# Side-chain swaps in a nanobody against a Paracoccus twin-arginine signal protein

The starting design was a 120-residue nanobody (VHH) that sat with all three complementarity-determining regions (CDRs) against helices and loops of a twin-arginine translocation signal domain-containing protein from Paracoccus. All structures and outcomes here were computed from predicted interfaces, not measured.

Target sequence: MKRRDLMRLAPAALVAGAAPPAGAVGVEETPVMKLFREWQPLHQFVCTSASAGMPDEEWNPLHDRVWDIADRIFATPAQTAQDFIAKVICHTVWGEHGLPDEGQNPSLWAEARALIGGAA

Starting nanobody: EVQLLESGGGEVQPGGSLRLSCAASGFKSIYYMMSWYRQAPGKQREWVSVIKRGFRTEYAESVKGRFTISRDNAKNTLYLQMSSLRAEDTAVYYCARDRYRPVQDEPDSWGQGTLVTVKP

Predicted complex (target, then binder):
């Protein structure tokens, strides 16, 4: 039943696309990317076996913090295509979940249109 | 403190409909998999439906096509719309917070339950 969700633990894409060294691309100063730099390592710790064995009362606040940061990413206007890609990653957890559609999140798709040049 | 409070149970004729609600507090339900379970008298608690982080839903075969799980993020509330009710749907219905954790894949919080009785 939940095998598709469990495939998110270490999808081949995450393993194959191991994050570059910290600071390797230190020019992303957009507010979205600053938040994404906080989100990514916390998510990687919380949502992998690295946090196995942590008591629930300690794990649950970290899980909530991961998604509080993601909410801030979603609420922050994307300035670049990279910013939008970060939102897609947070929404989908590297493709393990679906994206919201236009009715669920019209502002996400308005941002996409603005970034691609407003093509309808 | 995490709390889940079910409501909306009652008596209904066969073929009737009910809408169950589960008010969540102490966490944001959108960050979790939220589930309905039920327990008929003298039987083990059984899974009914789940709404996953994001937008995907799944149903037990016995309720597929008759029950619809949804959530209202603004109210932090989970719903179960039940239609075409049958005598075998008589049970106490429980809301549960489920989460993805690599080694602890089971609900960590439960509501008190709401009774649904389908009478001739």
């Amino acid at each position: 039943m939940k095998r598709r969700d469990l495939m998110r633990l270490a999808p081949a894409a995450l393993v194959a696309g191991a994050a570059p060294p910290a600071g390797a691309v230190g020019v992303e100063e957009t507010p979205v990317m600053k938040l994404f730099r906080e989100w990514q390592p916390l998510h990687q710790f919380v949502c992998t076996s690295a946090s196995a064995g942590m008591p629930d009362e300690e794990w649950n606040p970290l899980h909530d913090r991961v998604w509080d940061i993601a909410d801030r990413i979603f609420a922050t206007p994307a300035q670049t295509a990279q910013d939008f890609i970060a939102k897609v990653i947070c929404h989908t957890v590297w493709g393990e979940h679906g994206l919201p559609d236009e009715g669920q999140n019209p502002s996400l798709w308005a941002e996409a249109r603005a970034l691609i040049g407003g093509a309808a | 403190e995490v709390q889940l409070l079910e409501s909306g149970g009652g008596e209904v004729q066969p073929g009737g409909s009910l809408r169950l609600s589960c008010a969540a507090s102490g966490f944001k339900s959108i960050y979790y998999m939220m589930s309905w379970y039920r327990q008929a008298p003298g039987k083990q608690r059984e899974w009914v439906s789940v709404i996953k982080r994001g937008f995907r839903t799944e149903y037990a075969e016995s309720v597929k096509g008759r029950f619809t799980i949804s959530r209202d993020n603004a109210k932090n509330t989970l719903y179960l719309q039940m239609s075409s009710l049958r005598a075998e749907d008589t049970a106490v219905y429980y809301c549960a917070r489920d989460r993805y954790r690599p080694v602890q894949d089971e609900p960590d919080s439960w509501g008190q339950g709401t009774l649904v009785t389908v009478k001739p």

Residues are numbered sequentially along each chain, not by an antibody scheme. In CDR1, Lys28, Tyr31 and Tyr32 lay along a target helix bearing His63, Asp64, Trp67, Asp68 and Asp71. In CDR2, Arg53 rested against target Trp67, and Phe55 against target Pro100 and Gln104. In CDR3, Arg99 and Arg101 converged on target Asp56 and Trp59, while Pro102 and Val103 met the target stretch from Cys47 to Ala52. Each variant was made from, and compared with, the best design so far, called the parent.

## 1. Pro107His

The CDR3 swap Pro107His ranked worse than the parent. The proline had no stable contact with the target, and the variant could not be placed reliably, so contacts do not explain the loss. Proline's rigid backbone may have helped to shape the loop.

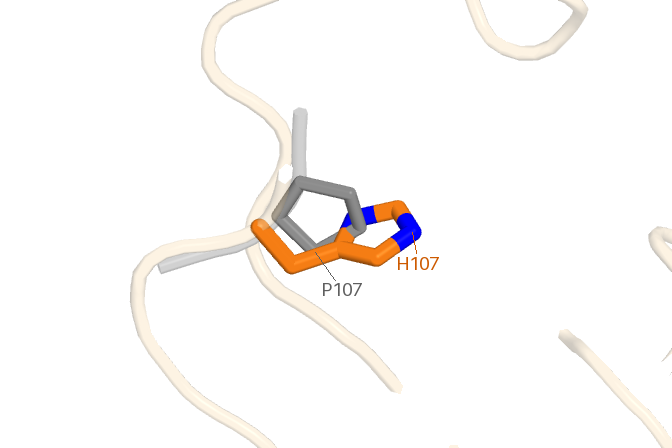
Pro107His laid onto the parent's pose, old side chain gray and new orange; target residues, blue in other close-ups, are too distant to draw. These views use one predicted model apiece and draw its polar contacts as dashes; the text counts only contacts that most of the models share.

## 2. Arg101Phe

Computed binding went down with Arg101Phe in CDR3. The arginine had formed a salt bridge with target Asp56, hydrogen-bonded to the target backbone at Ser51 and Met54, and leaned against Trp59. Phenylalanine offers neither charge nor side-chain hydrogen bonds, a likely reason for the loss, although its placement was uncertain.

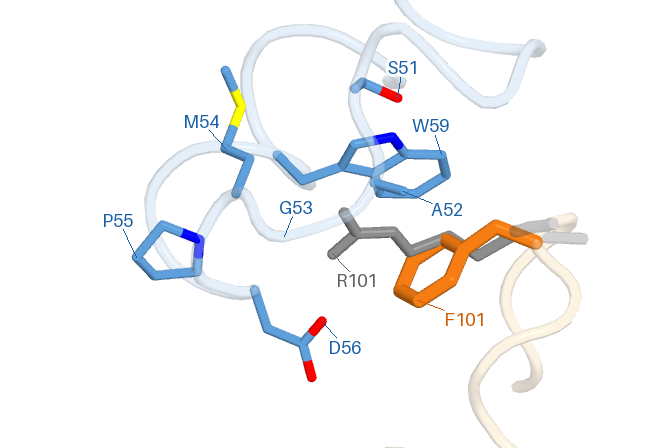
Arg101Phe laid onto the parent's pose, with target Ser51, Met54, Asp56 and Trp59.

## 3. Met33Ala, Arg99Pro and Asp108Thr

Combining Met33Ala in CDR1 with Arg99Pro and Asp108Thr in CDR3 lowered predicted affinity. Arg99 had paired with target Asp56, contacted Trp59 and hydrogen-bonded to Asn60. Binder Asp108 only grazed the target, and Met33 had no consistent contact. Losing the arginine is a plausible cause, but the swaps were not separated and no reliable pose emerged.

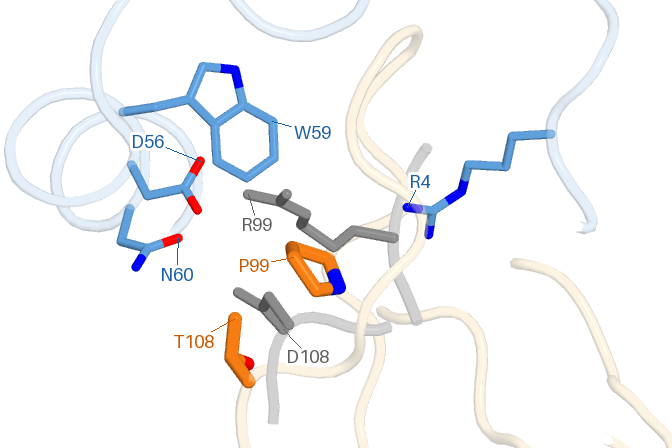
Arg99Pro and Asp108Thr, with target Arg4, Asp56, Trp59 and Asn60.

## 4. Tyr32Phe

Tyr32Phe in CDR1 was expected to enhance affinity, and this variant became the parent. The ring stayed against target His63, while the hydrogen bond to target Asp64 went with the hydroxyl. Binder Arg53 gained contact with target His97, and binder Tyr31 lost hydrogen bonds to target His63 and Asp68. Ring contact apparently mattered more here than the hydroxyl, whose bond may not have repaid the cost of shedding water.

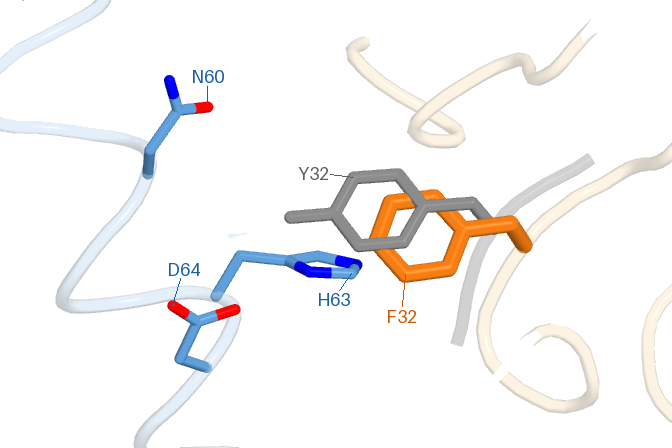
Tyr32Phe, with target Asn60, His63 and Asp64.

## 5. Arg101Phe, Pro102Tyr and Pro107His

The CDR3 swaps Arg101Phe, Pro102Tyr and Pro107His together ranked far worse. They removed both the arginine that engaged target Asp56 and the proline, Pro102, that lay against target Cys47 and Thr48. The resulting pose was unreliable. Since the swaps at 101 and 107 had each been unfavorable alone, the share due to Pro102Tyr is unknown.

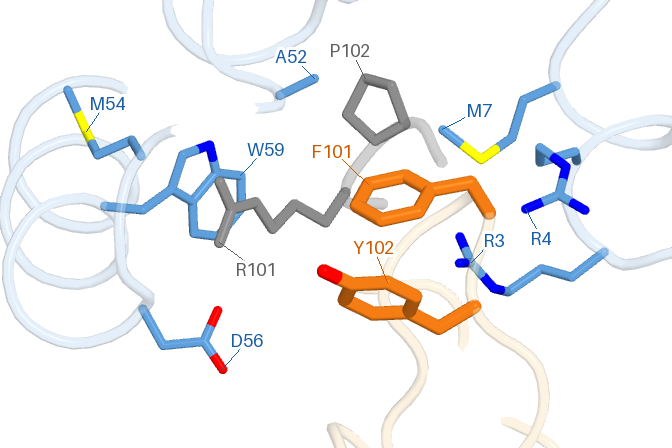
Arg101Phe and Pro102Tyr laid onto the parent's pose, with target Arg3, Arg4, Asp56 and Trp59.

## 6. Val103Tyr

Predicted affinity was much lower with Val103Tyr in CDR3. The valine had nestled against target Ala52, its backbone hydrogen-bonded to target Arg4. The tyrosine variant had no dependable placement, but the outcome suggests that a site suited to a compact aliphatic group could not accommodate a large ring.

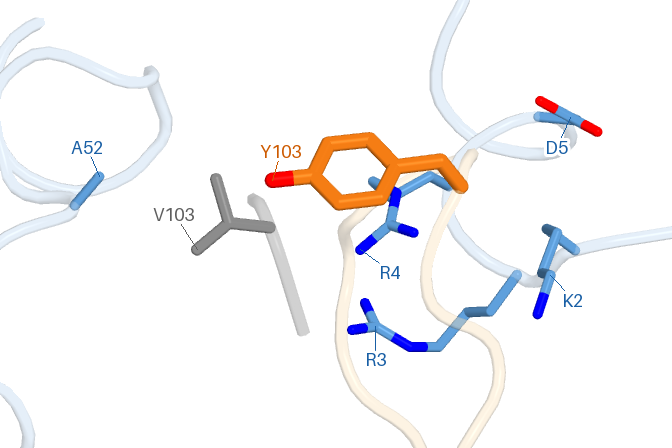
Val103Tyr laid onto the parent's pose, with target Arg3, Arg4 and Ala52.

## 7. Gly54Asn, Arg56Asn and Glu106Pro

A variant with Gly54Asn and Arg56Asn in CDR2 and Glu106Pro in CDR3 was inferior by the score. In the parent, Arg56 hydrogen-bonded to the backbone of target Glu96 and contacted His97. Binder Gly54 skimmed the same target loop, and Glu106 brushed target Arg3. With the new pose uncertain, the contacts could not assign the loss to any one swap.

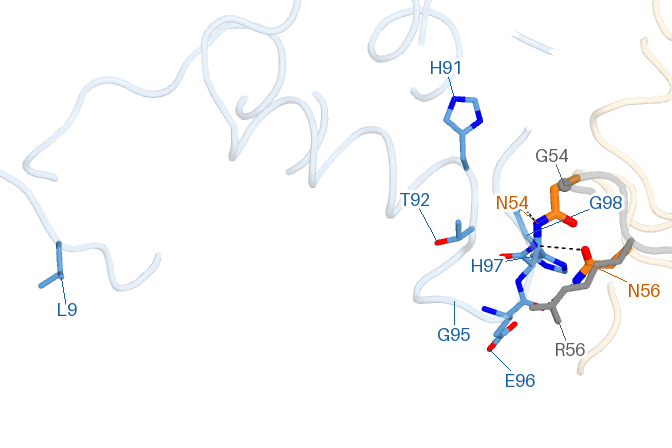
Gly54Asn and Arg56Asn, with target His91, Glu96, His97 and Gly98.

## 8. Ile30Arg, Gly54Asn and Arg56Asn

With Ile30Arg in CDR1 alongside Gly54Asn and Arg56Asn, computed binding went up sharply, and all three were carried forward. The pose shifted. Where Ile30 had made no lasting contact, Arg30 formed a salt bridge with target Asp71, which binder Lys28 gave up. Asn54 hydrogen-bonded to the target backbone at His91 and Gly98, and Asn56 to target Gln104 and the Gly98 backbone.

Short amides suit exposed backbone because they both donate and accept hydrogen bonds. Yet the same pair had ranked worse alongside Glu106Pro, so the difference may reflect adding Arg30, omitting that proline, or both.

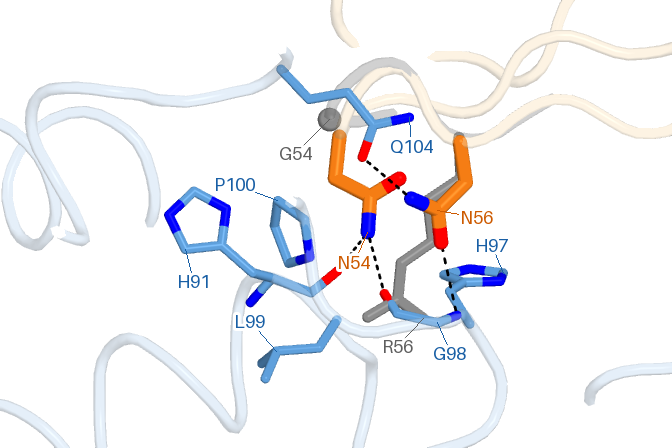
Gly54Asn and Arg56Asn, the old binder laid onto the new pose, with target His91, Gly98 and Gln104.

## 9. Arg53Trp

Arg53Trp in CDR2 was expected to reduce affinity. The arginine had lain against target Trp67 and hydrogen-bonded to His97. Tryptophan touched target Trp67, Val93 and His97 and bonded to the His91 backbone, but binder Phe55 no longer rested on target Gln104. The bulky ring may have won its broader contact at the expense of its neighbor's fit.

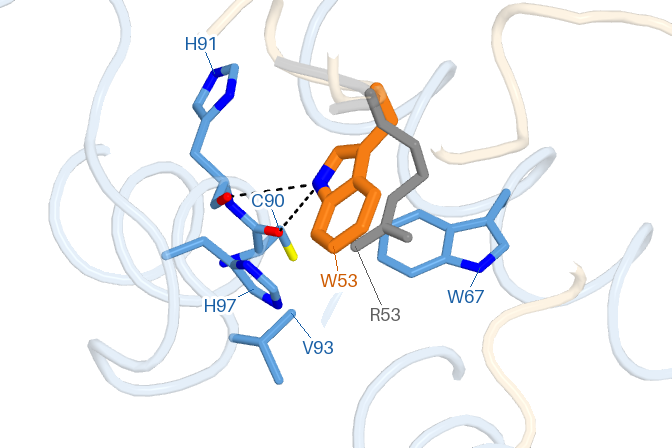
Arg53Trp, with target Trp67, His91, Val93 and His97.

## 10. Tyr31Gln, Pro102Ser and Val103Ile

Tyr31Gln in CDR1, with Pro102Ser and Val103Ile in CDR3, ranked worse. Gln31 kept the hydrogen bonds to target Asp68 and Asp71 and the contact with Trp67, but lacked the ring's close fit against Asp64 and Asp68. Ser102 largely lost the proline's contact with target Cys47 to Ser49, whereas Ile103 still met target Ala52. Looser packing at 31, 102 or both probably contributed.

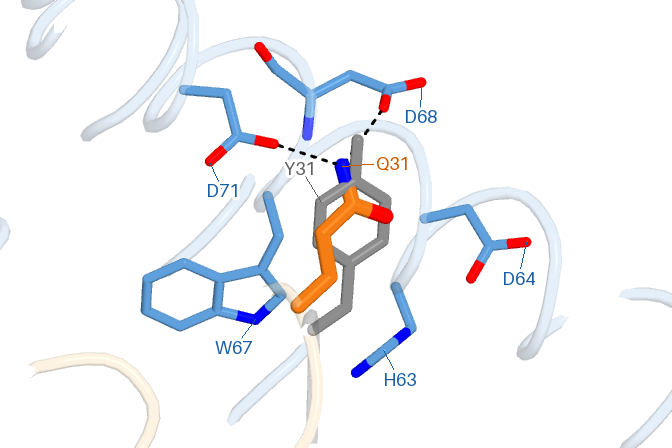
Tyr31Gln, with target Asp64, Trp67, Asp68 and Asp71.

## 11. Arg101Tyr

Predicted affinity fell with Arg101Tyr. In a shifted pose, the tyrosine lay against target Cys47 and Val93, abandoning the arginine's salt bridge and backbone hydrogen bonds. Binder Arg99 also lost its bond to target Asn60. As with phenylalanine, a ring seemed a poor substitute for a long, positively charged donor.

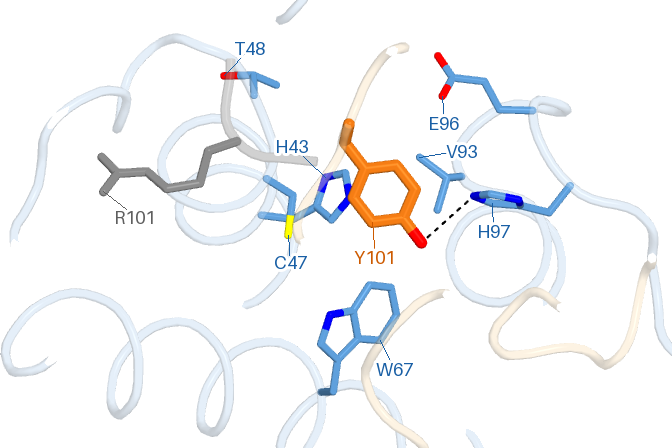
Arg101Tyr, the old binder laid onto the new pose, with target Cys47, Trp67 and Val93.

## 12. Asn56His

The CDR2 swap Asn56His proved inferior by the score. Histidine still touched target Gly98 but made neither the asparagine's hydrogen bond to that backbone nor its bond to target Gln104. Binder Tyr31 also lost its bond to target Asp71. The amide's geometry therefore appeared to matter in this pose.

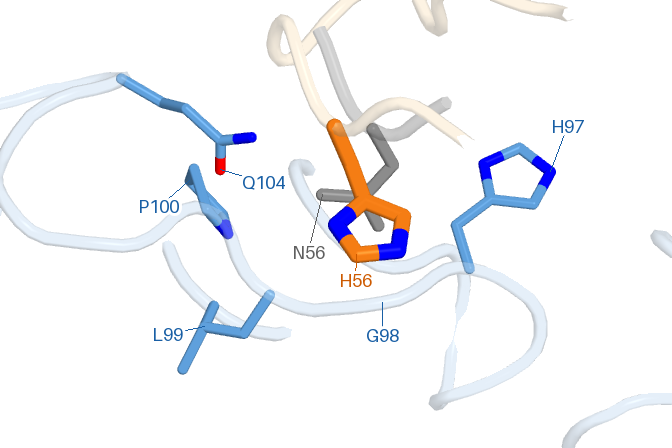
Asn56His, with target His97, Gly98 and Gln104.

## 13. Phe55Tyr

Phe55Tyr in CDR2 left computed binding about the same, and the parent was retained. Both rings lay against target Gln104. Tyrosine added contact with target Pro100 but lacked the hydrogen bond from the binder backbone to target Gln104. Its hydroxyl found no partner on the target and seemed merely tolerated.

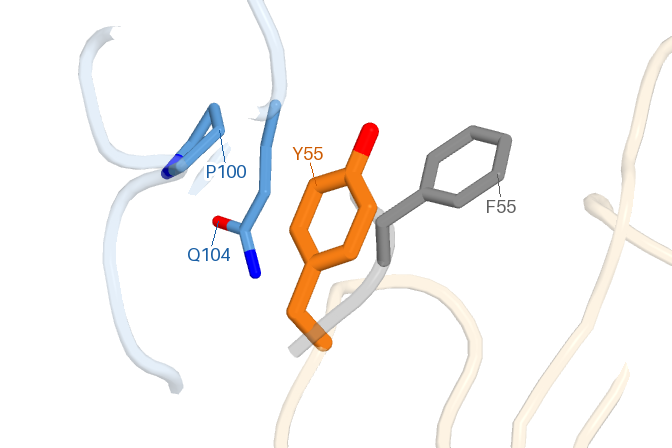
Phe55Tyr, with target Pro100 and Gln104.

## 14. Asn54Ile

With Asn54Ile in CDR2, computed binding went down. Isoleucine touched target Gly98, but its nonpolar side chain could not reproduce the hydrogen bonds to the His91 and Gly98 backbone. Binder Asn56 also lost its hold on Gly98, suggesting that the two asparagines seated this loop together.

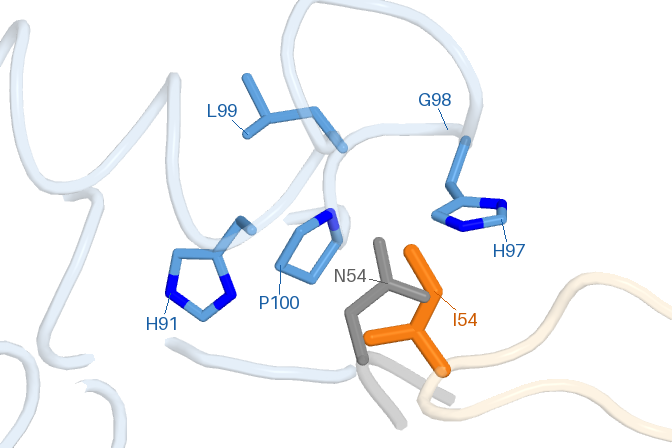
Asn54Ile, with target His91, His97 and Gly98.

## 15. Arg53Tyr

Arg53Tyr ranked far worse than the parent. Tyrosine kept the contact with target Trp67 but not the hydrogen bond to His97. Binder Tyr31 and Phe55 also lost packing against target Asp64 and Gln104, respectively. Both aromatic swaps at this position thus disturbed other contacts, perhaps because the site favored a flexible, positive side chain.

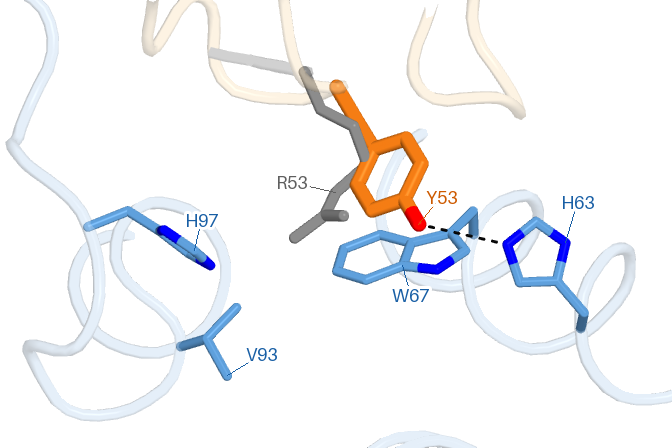
Arg53Tyr, with target His63, Trp67, Val93 and His97.

## 16. Ser29Phe

Ser29Phe in CDR1 gave higher predicted affinity and was carried forward. Neither side chain made a persistent contact with the target, and binder Tyr31 lost its hydrogen bond to target Asp71. The contacts do not explain the gain, though an effect on the shape of CDR1 is possible.

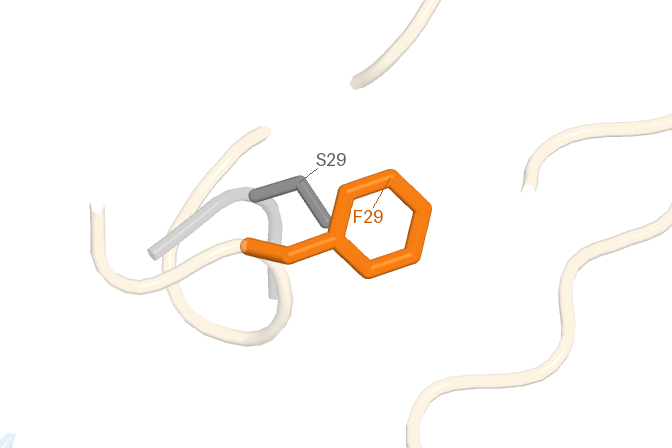
Ser29Phe, with no target residue near enough to draw.

## 17. Phe32Asp

The CDR1 swap Phe32Asp was expected to reduce affinity. Aspartate scarcely reached target His63, where the ring had rested, and binder Arg99 lost its salt bridge to target Asp56. New contacts elsewhere, including some near the target's N-terminus, did not compensate. Besides removing the ring, the swap put a negative charge near target Asp64, which probably repelled it.

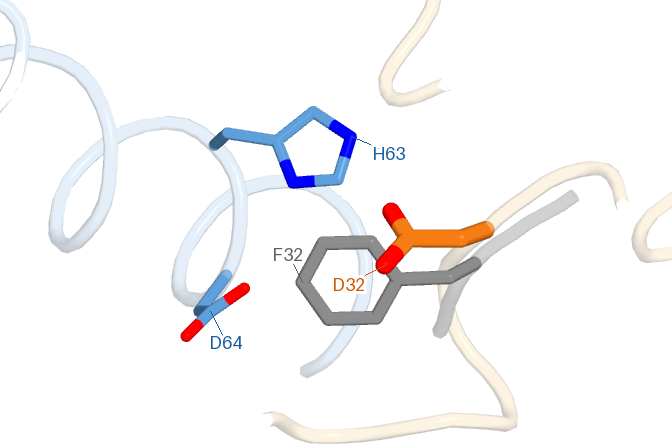
Phe32Asp, with target His63 and Asp64.

## 18. Arg53Trp, Arg99Pro and Arg101Phe

Together, Arg53Trp, Arg99Pro and Arg101Phe made predicted affinity far lower. In an altered pose, Trp53 still met target Trp67, Pro99 had no stable contact, and Phe101 lay against target Cys47. The salt bridges to target Asp56 vanished, and binder Pro102 left Cys47 and Thr48. Stripping positive charge from a binder facing an acidic surface probably contributed, though no single swap can be blamed.

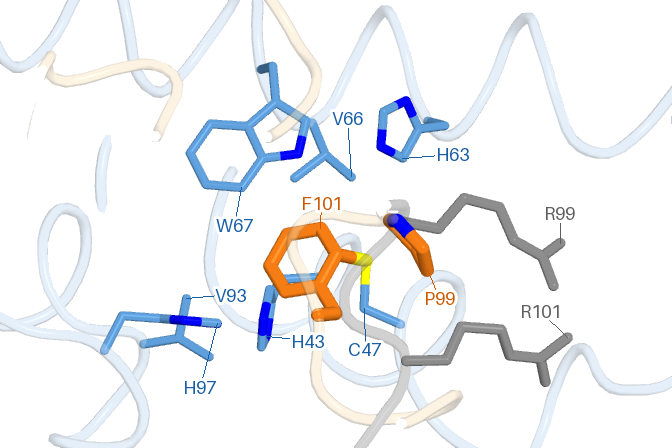
Arg99Pro and Arg101Phe, the old binder laid onto the new pose, with target Cys47, His63 and Trp67.

## The resulting design and the target's preferences

The best design was variant 16, which carried Ser29Phe, Ile30Arg, Tyr32Phe, Gly54Asn and Arg56Asn. It ranked far better than the starting nanobody, and its interface was predicted with confidence.

Final sequence: EVQLLESGGGEVQPGGSLRLSCAASGFKFRYFMMSWYRQAPGKQREWVSVIKRNFNTEYAESVKGRFTISRDNAKNTLYLQMSSLRAEDTAVYYCARDRYRPVQDEPDSWGQGTLVTVKP

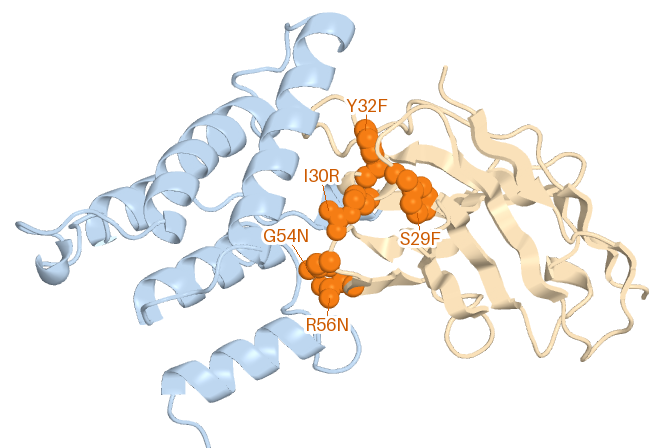
The final complex, with the target pale blue, the binder pale orange and side chains that differ from the start as orange spheres.

The predictions favor a binder that meets the target's acidic helix with arginines: Arg99 and Arg101 at target Asp56, and Arg30, never tested alone, at target Asp71. Between these anchors they favor rings, with Tyr31 against target Trp67 and Phe32 against target His63. Phe29 is also preferred, for reasons that remain unclear.

In CDR2, they favor asparagines at 54 and 56 to hydrogen-bond to the target backbone around Gly98, arginine at 53 beside target Trp67, and either phenylalanine or tyrosine at 55. In CDR3, they favor keeping compact Pro102 and Val103 against the target, along with Pro107 away from it.

They disfavor aromatic residues at binder positions 53, 101 and 103, aspartate at 32, and replacements at 54 or 56 that give up the asparagines' hydrogen bonds.